Interviewer: The target is an RNA polymerase sigma-70 region 4 domain-containing protein: MGIKQELKDLKNLNNLIKVMESENMIEIVEDLTKRKNETIAKIYNLNDSELIEIMLLRHFDGLTWDEISSKTGFSKSKLMTLNKRAMDKLKS

The starting minibinder is: SRRAFSSSLVEGLLAFARVADRARRESRRGRPVSPGEFARRSLDALAPLLREQGPERYASAARIIEQAYKEDPGITPDDVTRRIARAFMA

Co-folded model of the target and the binder:
């Protein structure tokens, strides 16, 4: 289970945190938040503002590549290049 | 141990969420799983968590999961998780 799955899990972590907060499950909320923050910290460690931005928009905010293109002004071709660069750095 | 329990719960919830998301995608594509199969896959994901709760709670979770999917094959992992959480807190 690698970084690709950790990134995919961010959306589910956000949704699970909301559910558990609404049910007052404080201890599991803390554990879910810790897991979310560990993955977000890896994104920030990219140390490249463009890579951080697209990875957060994609995996934290859950936007499609079309939505990200509209929001950032980056072409889809540039987004794919940035995504490959980010994934290569996160996998190493 | 408390740390081991917390880690198992998080992993179980994430595994269950992935099962539910996959089942929703299959249903939207015209390949719905049966409610019984959905319950079986979900319980396999949740087994590390539910094994410690005992056979009665395991069976209760199975019924909750199966009934939720039967009522709404588009039900999200969030909504099923909420039903299980409420049942276990009662």
């Amino acid at each position: 289970m690698g970084i690709k799955q950790e990134l995919k899990d961010l959306k589910n972590l956000n949704n699970l945190i909301k559910v558990m907060e609404s049910e007052n499950m404080i201890e599991i909320v803390e554990d879910l938040t810790k897991r979310k923050n560990e993955t977000i910290a890896k994104i920030y460690n990219l140390n490249d503002s463009e890579l951080i931005e697209i990875m957060l928009l994609r995996h934290f905010d859950g936007l499609t590549w079309d939505e990200i293109s509209s929001k950032t002004g980056f072409s889809k071709s540039k987004l794919m290049t940035l995504n490959k660069r980010a994934m290569d750095k996160l996998k190493s | 141990s408390r740390r081991a329990f917390s880690s198992s719960l998080v992993e179980g919830l994430l595994a269950f969420a992935r099962v539910a998301d996959r089942a929703r995608r299959e249903s939207r594509r015209g390949r719905p799983v049966s409610p019984g199969e959905f319950a079986r896959r979900s319980l396999d994901a949740l087994a590390p968590l539910l094994r410690e709760q005992g056979p009665e709670r395991y069976a209760s979770a199975a019924r909750i999961i199966e009934q939720a999917y039967k009522e709404d094959p588009g039900i999200t992992p969030d909504d099923v998780t909420r039903r299980i959480a409420r049942a276990f807190m009662a």

Designer: Every structure and effect on binding here is a computational prediction, not a measurement.

Interviewer: How is the binder expected to fare with L14T and R18S?

Designer: Far worse than the start. In the binder's first helix, L14 rests against target D9 and L13, while R18 touches target Q5 and forms a salt bridge with D9. The mutant has no reliable placement, and neither substitution can be blamed alone.

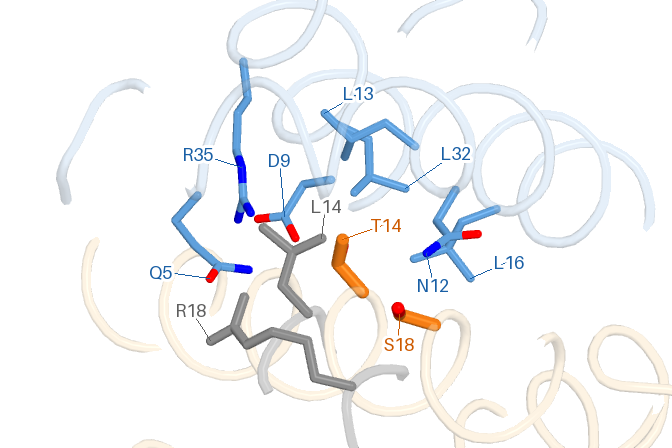
L14T and R18S near target Q5, D9 and L13, with old side chains gray, new ones orange and target residues blue. Dashes in these pictures mark polar contacts in a single prediction; the discussion ignores those that don't recur across predictions.

Interviewer: Does R18L make the binder less effective?

Designer: Yes, it is predicted to be less effective. Leucine cannot pair with the negative charge of target D9, which may be why no convincing complex emerges.

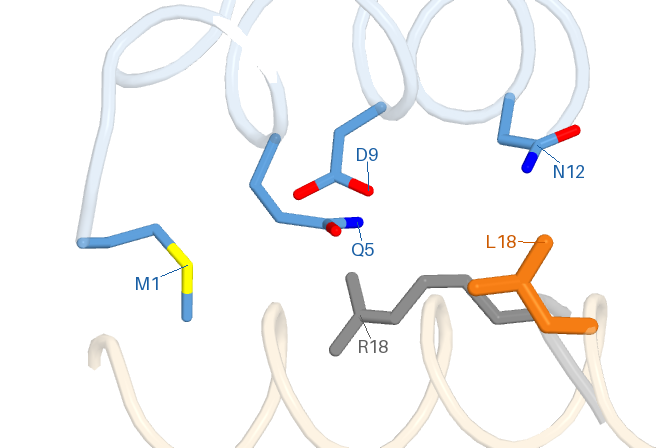
R18L beside target Q5 and D9.

Interviewer: Does L14Y hurt binding?

Designer: Yes, predicted binding suffers badly, so the start remains the best design so far. The mutant's position is uncertain, but a bulky aromatic ring may not fit where leucine meets target D9 and L13.

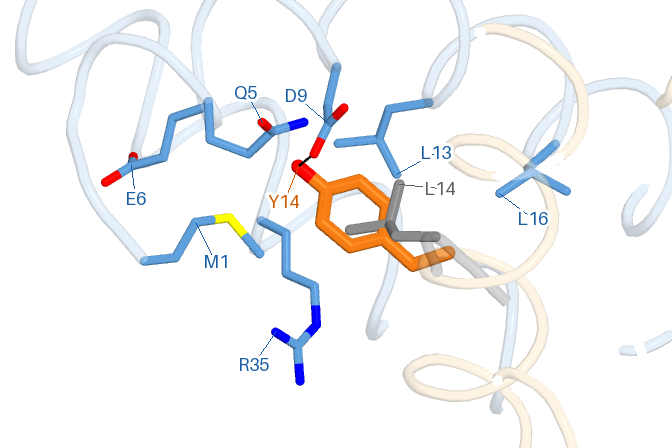
L14Y among target D9, L13 and L16.

Interviewer: Could you check whether V10A with A17L gives the target a stronger partner?

Designer: Yes, a far stronger one in the prediction, and it becomes the best design so far. In the first helix, the smaller A10 lies against target I28 and L32 instead of D31 and L32. Binder L17 keeps alanine's contact with target N12 and also reaches the hydrophobic L16. Binder S7 gains hydrogen bonds to target D31 and R35, while binder S6 trades its bond to D31 for contact with target E27. Either substitution could be responsible.

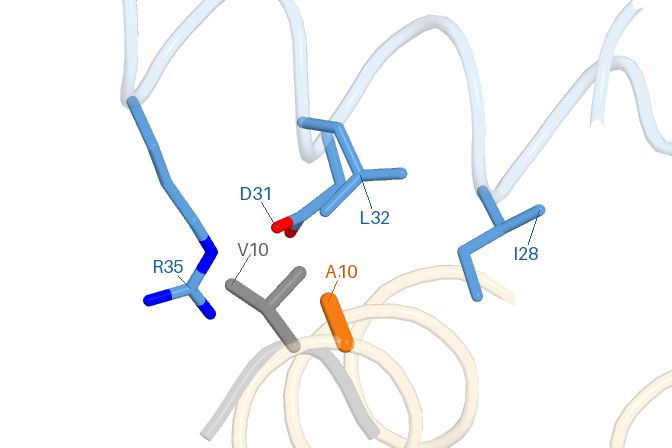
V10A facing target I28, D31, L32 and R35.

Interviewer: What is expected from reverting just one, with A10V?

Designer: Binding is likely impaired, so A10 stays. Valine touches target D31, L32 and R35, but binder S7 loses both hydrogen bonds. In this setting, the smaller alanine may let its neighbours settle against the target.

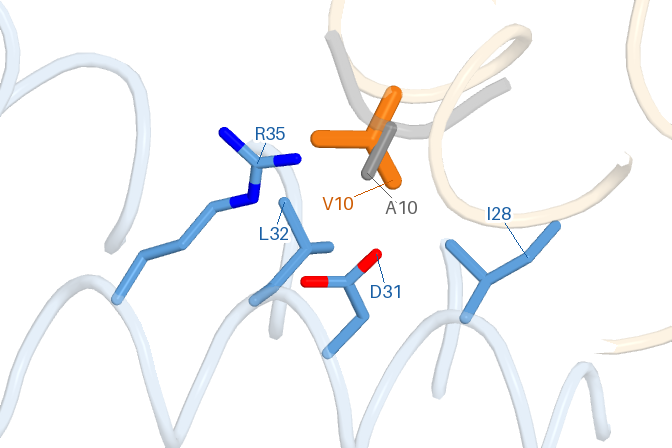
A10V beside target D31, L32 and R35.

Interviewer: Does A85K leave the binder less effective?

Designer: Yes, far less, according to the prediction. Binder A85, in the fourth helix, sits against target M20. No dependable arrangement emerges with lysine, whose length and charge probably suit that hydrophobic spot poorly.

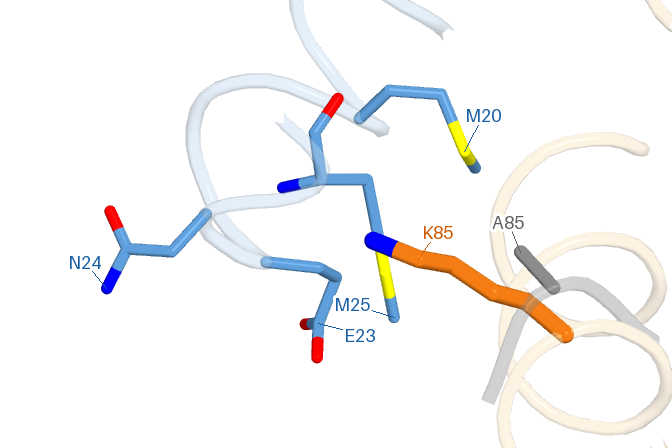
A85K laid onto the earlier design's pose, near target M20, E23 and M25.

Interviewer: Does A85Y harm binding?

Designer: Yes, the computed harm is large. Tyrosine meets target E23 and M25 instead of M20, and binder S7 loses its hydrogen bonds. Together with lysine, this suggests that position 85 has little room.

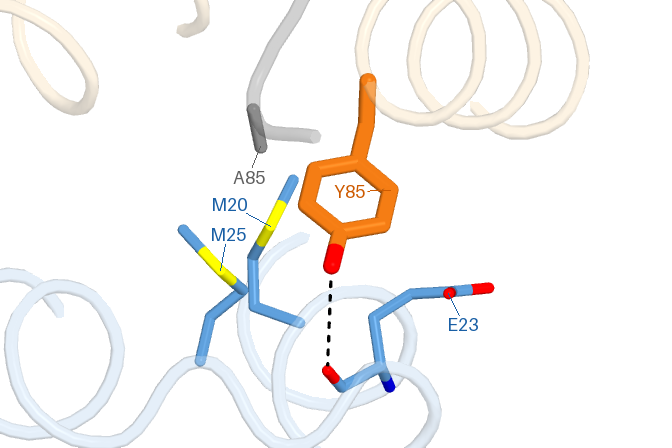
A85Y near target M20, E23 and M25.

Interviewer: Would R82Y give the target a stronger partner?

Designer: No, a much weaker one is predicted. Binder R82, in the fourth helix, lies along target V19 and E23 and makes a salt bridge with E23. Tyrosine touches both but offers only a hydrogen bond in place of the bridge. The missing charge may matter, as may the contacts that binder D78 and T81 lose.

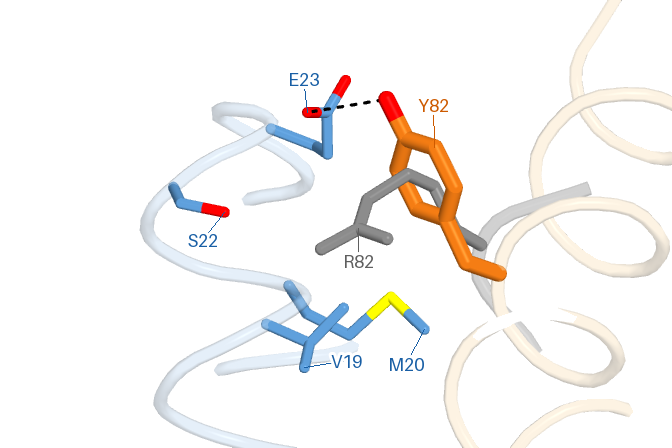
R82Y beside target V19 and E23.

Interviewer: How should T81Y compare with the best design so far?

Designer: Binding is likely to be greatly impaired. Binder T81, also in the fourth helix, nestles against target L16. The mutant cannot be placed with confidence, perhaps because the ring crowds that site.

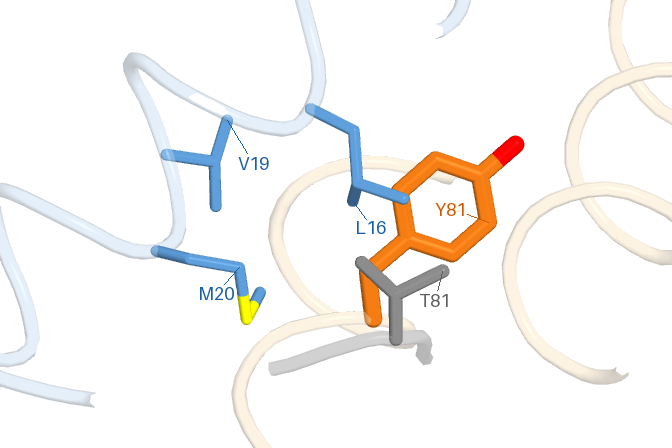
T81Y near target L16, V19 and M20.

Interviewer: Do E11Q and R18H together make the binder less effective?

Designer: Yes, as modelled. Two salt bridges from the first helix disappear: Q11 keeps only a hydrogen bond to target R35, and H18 touches target K8 instead of Q5 and D9. Lost charge pairing is a plausible cause, though the two effects cannot be separated.

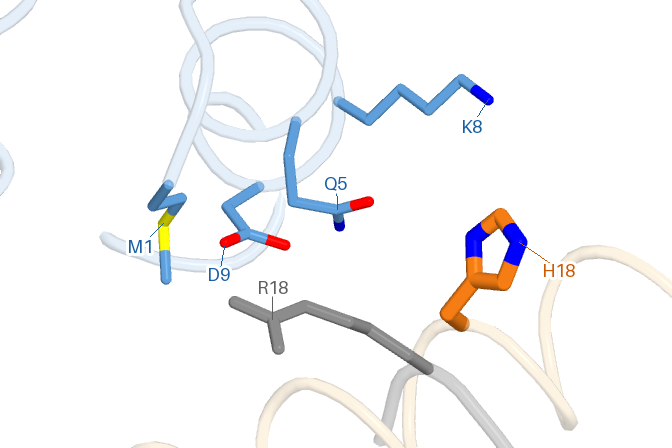
R18H near target Q5, K8 and D9.

Interviewer: Does S6I hurt binding?

Designer: No, it is predicted to help, and it joins V10A and A17L in the best design so far. In the first helix, serine touches target E27, whereas isoleucine also reaches I28, as binder M89 now does. More hydrophobic cover for I28 seems to outweigh the loss of binder S7's hydrogen bond to target D31.

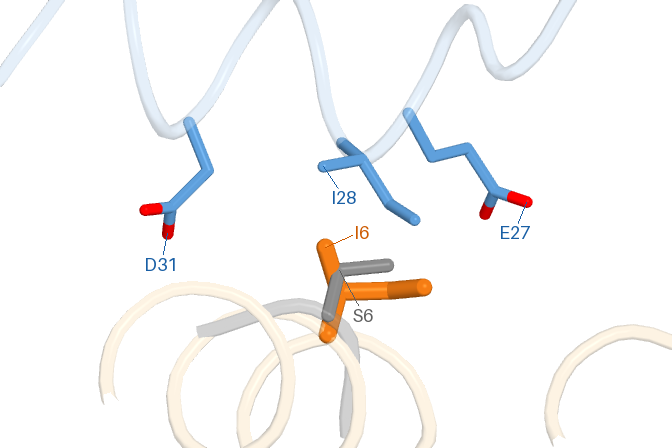
S6I beside target E27, I28 and D31.

Interviewer: With I6 in the binder, does A10V make a stronger partner?

Designer: No, an equivalent one is expected, and A10 is kept. Valine adds target R35 to alanine's contacts with D31 and L32. This time binder S7 loses no hydrogen bonds, its bond to D31 being gone already, which may explain why valine is now tolerated.

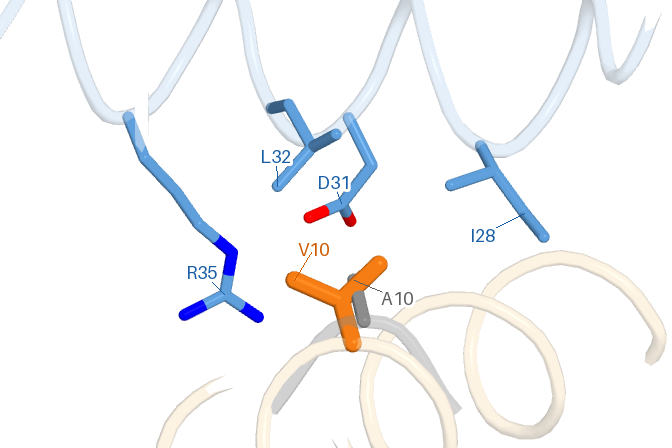
A10V near target I28, D31, L32 and R35.

Interviewer: What is the outlook for L17A?

Designer: Binding is likely comparable, and L17 stays. Alanine keeps target N12 but gives up L16, while binder L14 shifts from target N12 to D9. The contacts do not explain why losing L16 costs so little.

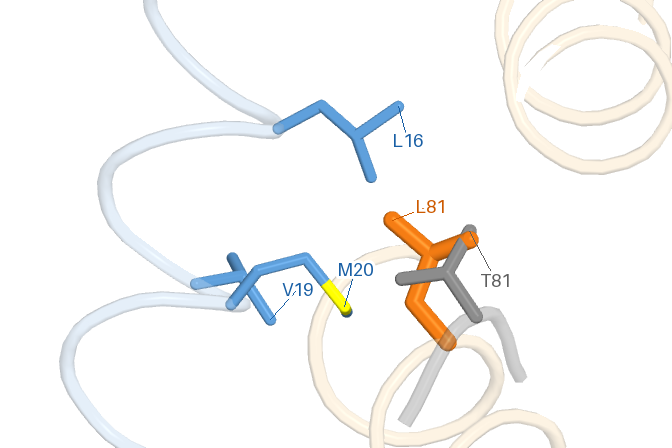
L17A facing target N12 and L16.

Interviewer: Do R2D and T81L together reduce the binder's effectiveness?

Designer: Yes, sharply in the prediction. Binder R2, in the first helix, forms a salt bridge with target E27, whereas aspartate shares E27's charge and makes no lasting contact. Binder L81 still touches target L16, but binder A85 and M89 lose target M25 and I28, respectively. Charge reversal, added bulk or both could be at fault.

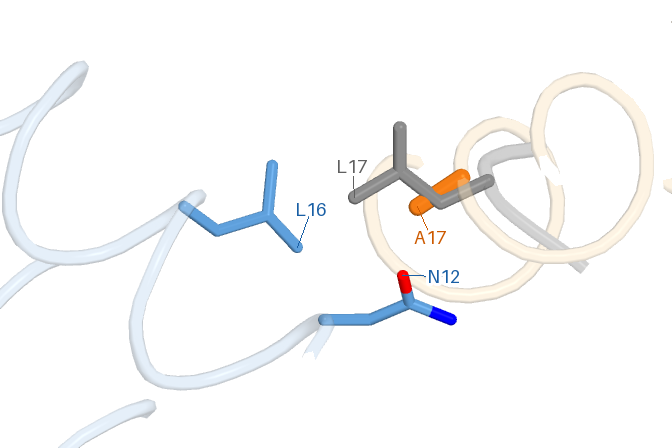
T81L near target L16, V19 and M20.

Interviewer: Does D78L hurt binding?

Designer: No, predicted binding is essentially unchanged, so D78 remains. This fourth-helix aspartate forms a hydrogen bond with target N15 and touches V19. Leucine rests against both, and binder R82 gains a hydrogen bond to target S22, so the gains and losses may balance.

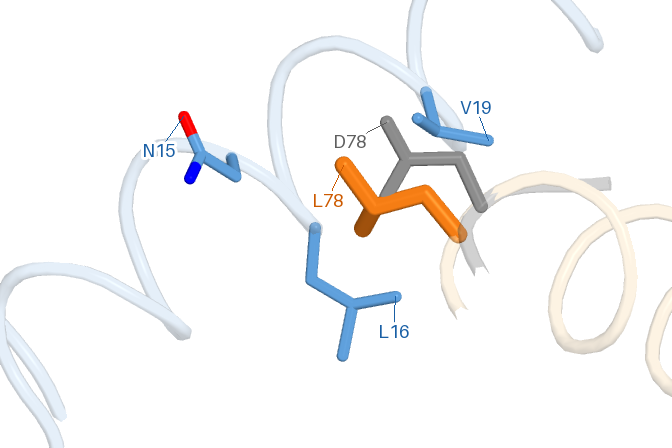
D78L beside target N15 and V19.

Interviewer: Could R18K with R86Y give the target a stronger partner?

Designer: No, the prediction is a weaker one. Binder K18 keeps the salt bridge to target D9 but no longer touches Q5. In the fourth helix, Y86 replaces the salt bridge to target E23 with a hydrogen bond and lies against E23 and M25. Either loss could contribute.

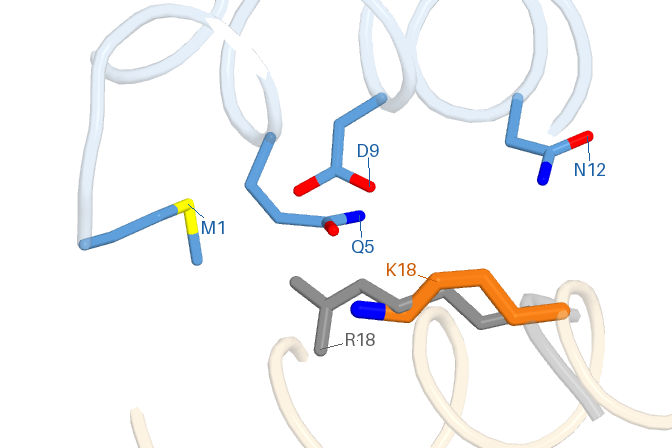
R18K near target Q5 and D9.

Interviewer: Which design comes out best overall?

Designer: The one carrying S6I, V10A and A17L, predicted to bind far better than the start: SRRAFISSLAEGLLAFLRVADRARRESRRGRPVSPGEFARRSLDALAPLLREQGPERYASAARIIEQAYKEDPGITPDDVTRRIARAFMA

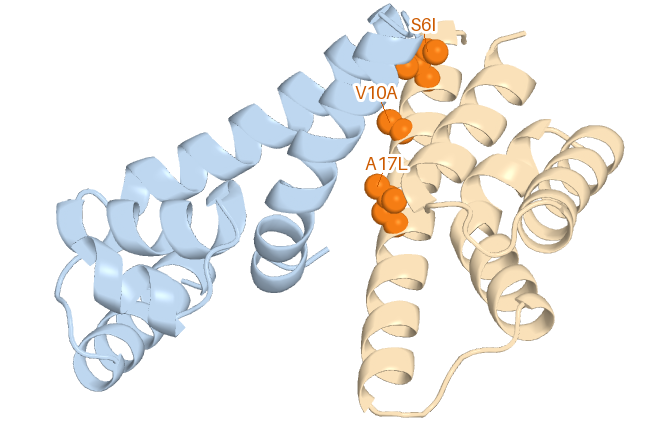
The whole final complex, with the target pale blue, the binder pale orange and the side chains that differ from the start as orange spheres.

Interviewer: What does this target want from a binder?

Designer: The predictions favor two helices covering its hydrophobic surface, from L13 and L16 through M20 to I28 and L32. On the binder, that means isoleucine at 6, leucine at 14 and compact side chains at 81 and 85. Alanine at 10 beats valine with S6 but ties with it once I6 is present. In that setting, position 17 accepts leucine or alanine, and 78 accepts aspartate or leucine.

Around that core, the predictions favor complementary charges: binder R18 with target D9, and binder R82 with target E23. Binder R2, E11 and R86 pair with target E27, R35 and E23, though their importance is inferred only from double mutants. The changes to avoid are removing those charges, putting tyrosine at 14, 81 or 85, and putting lysine at 85.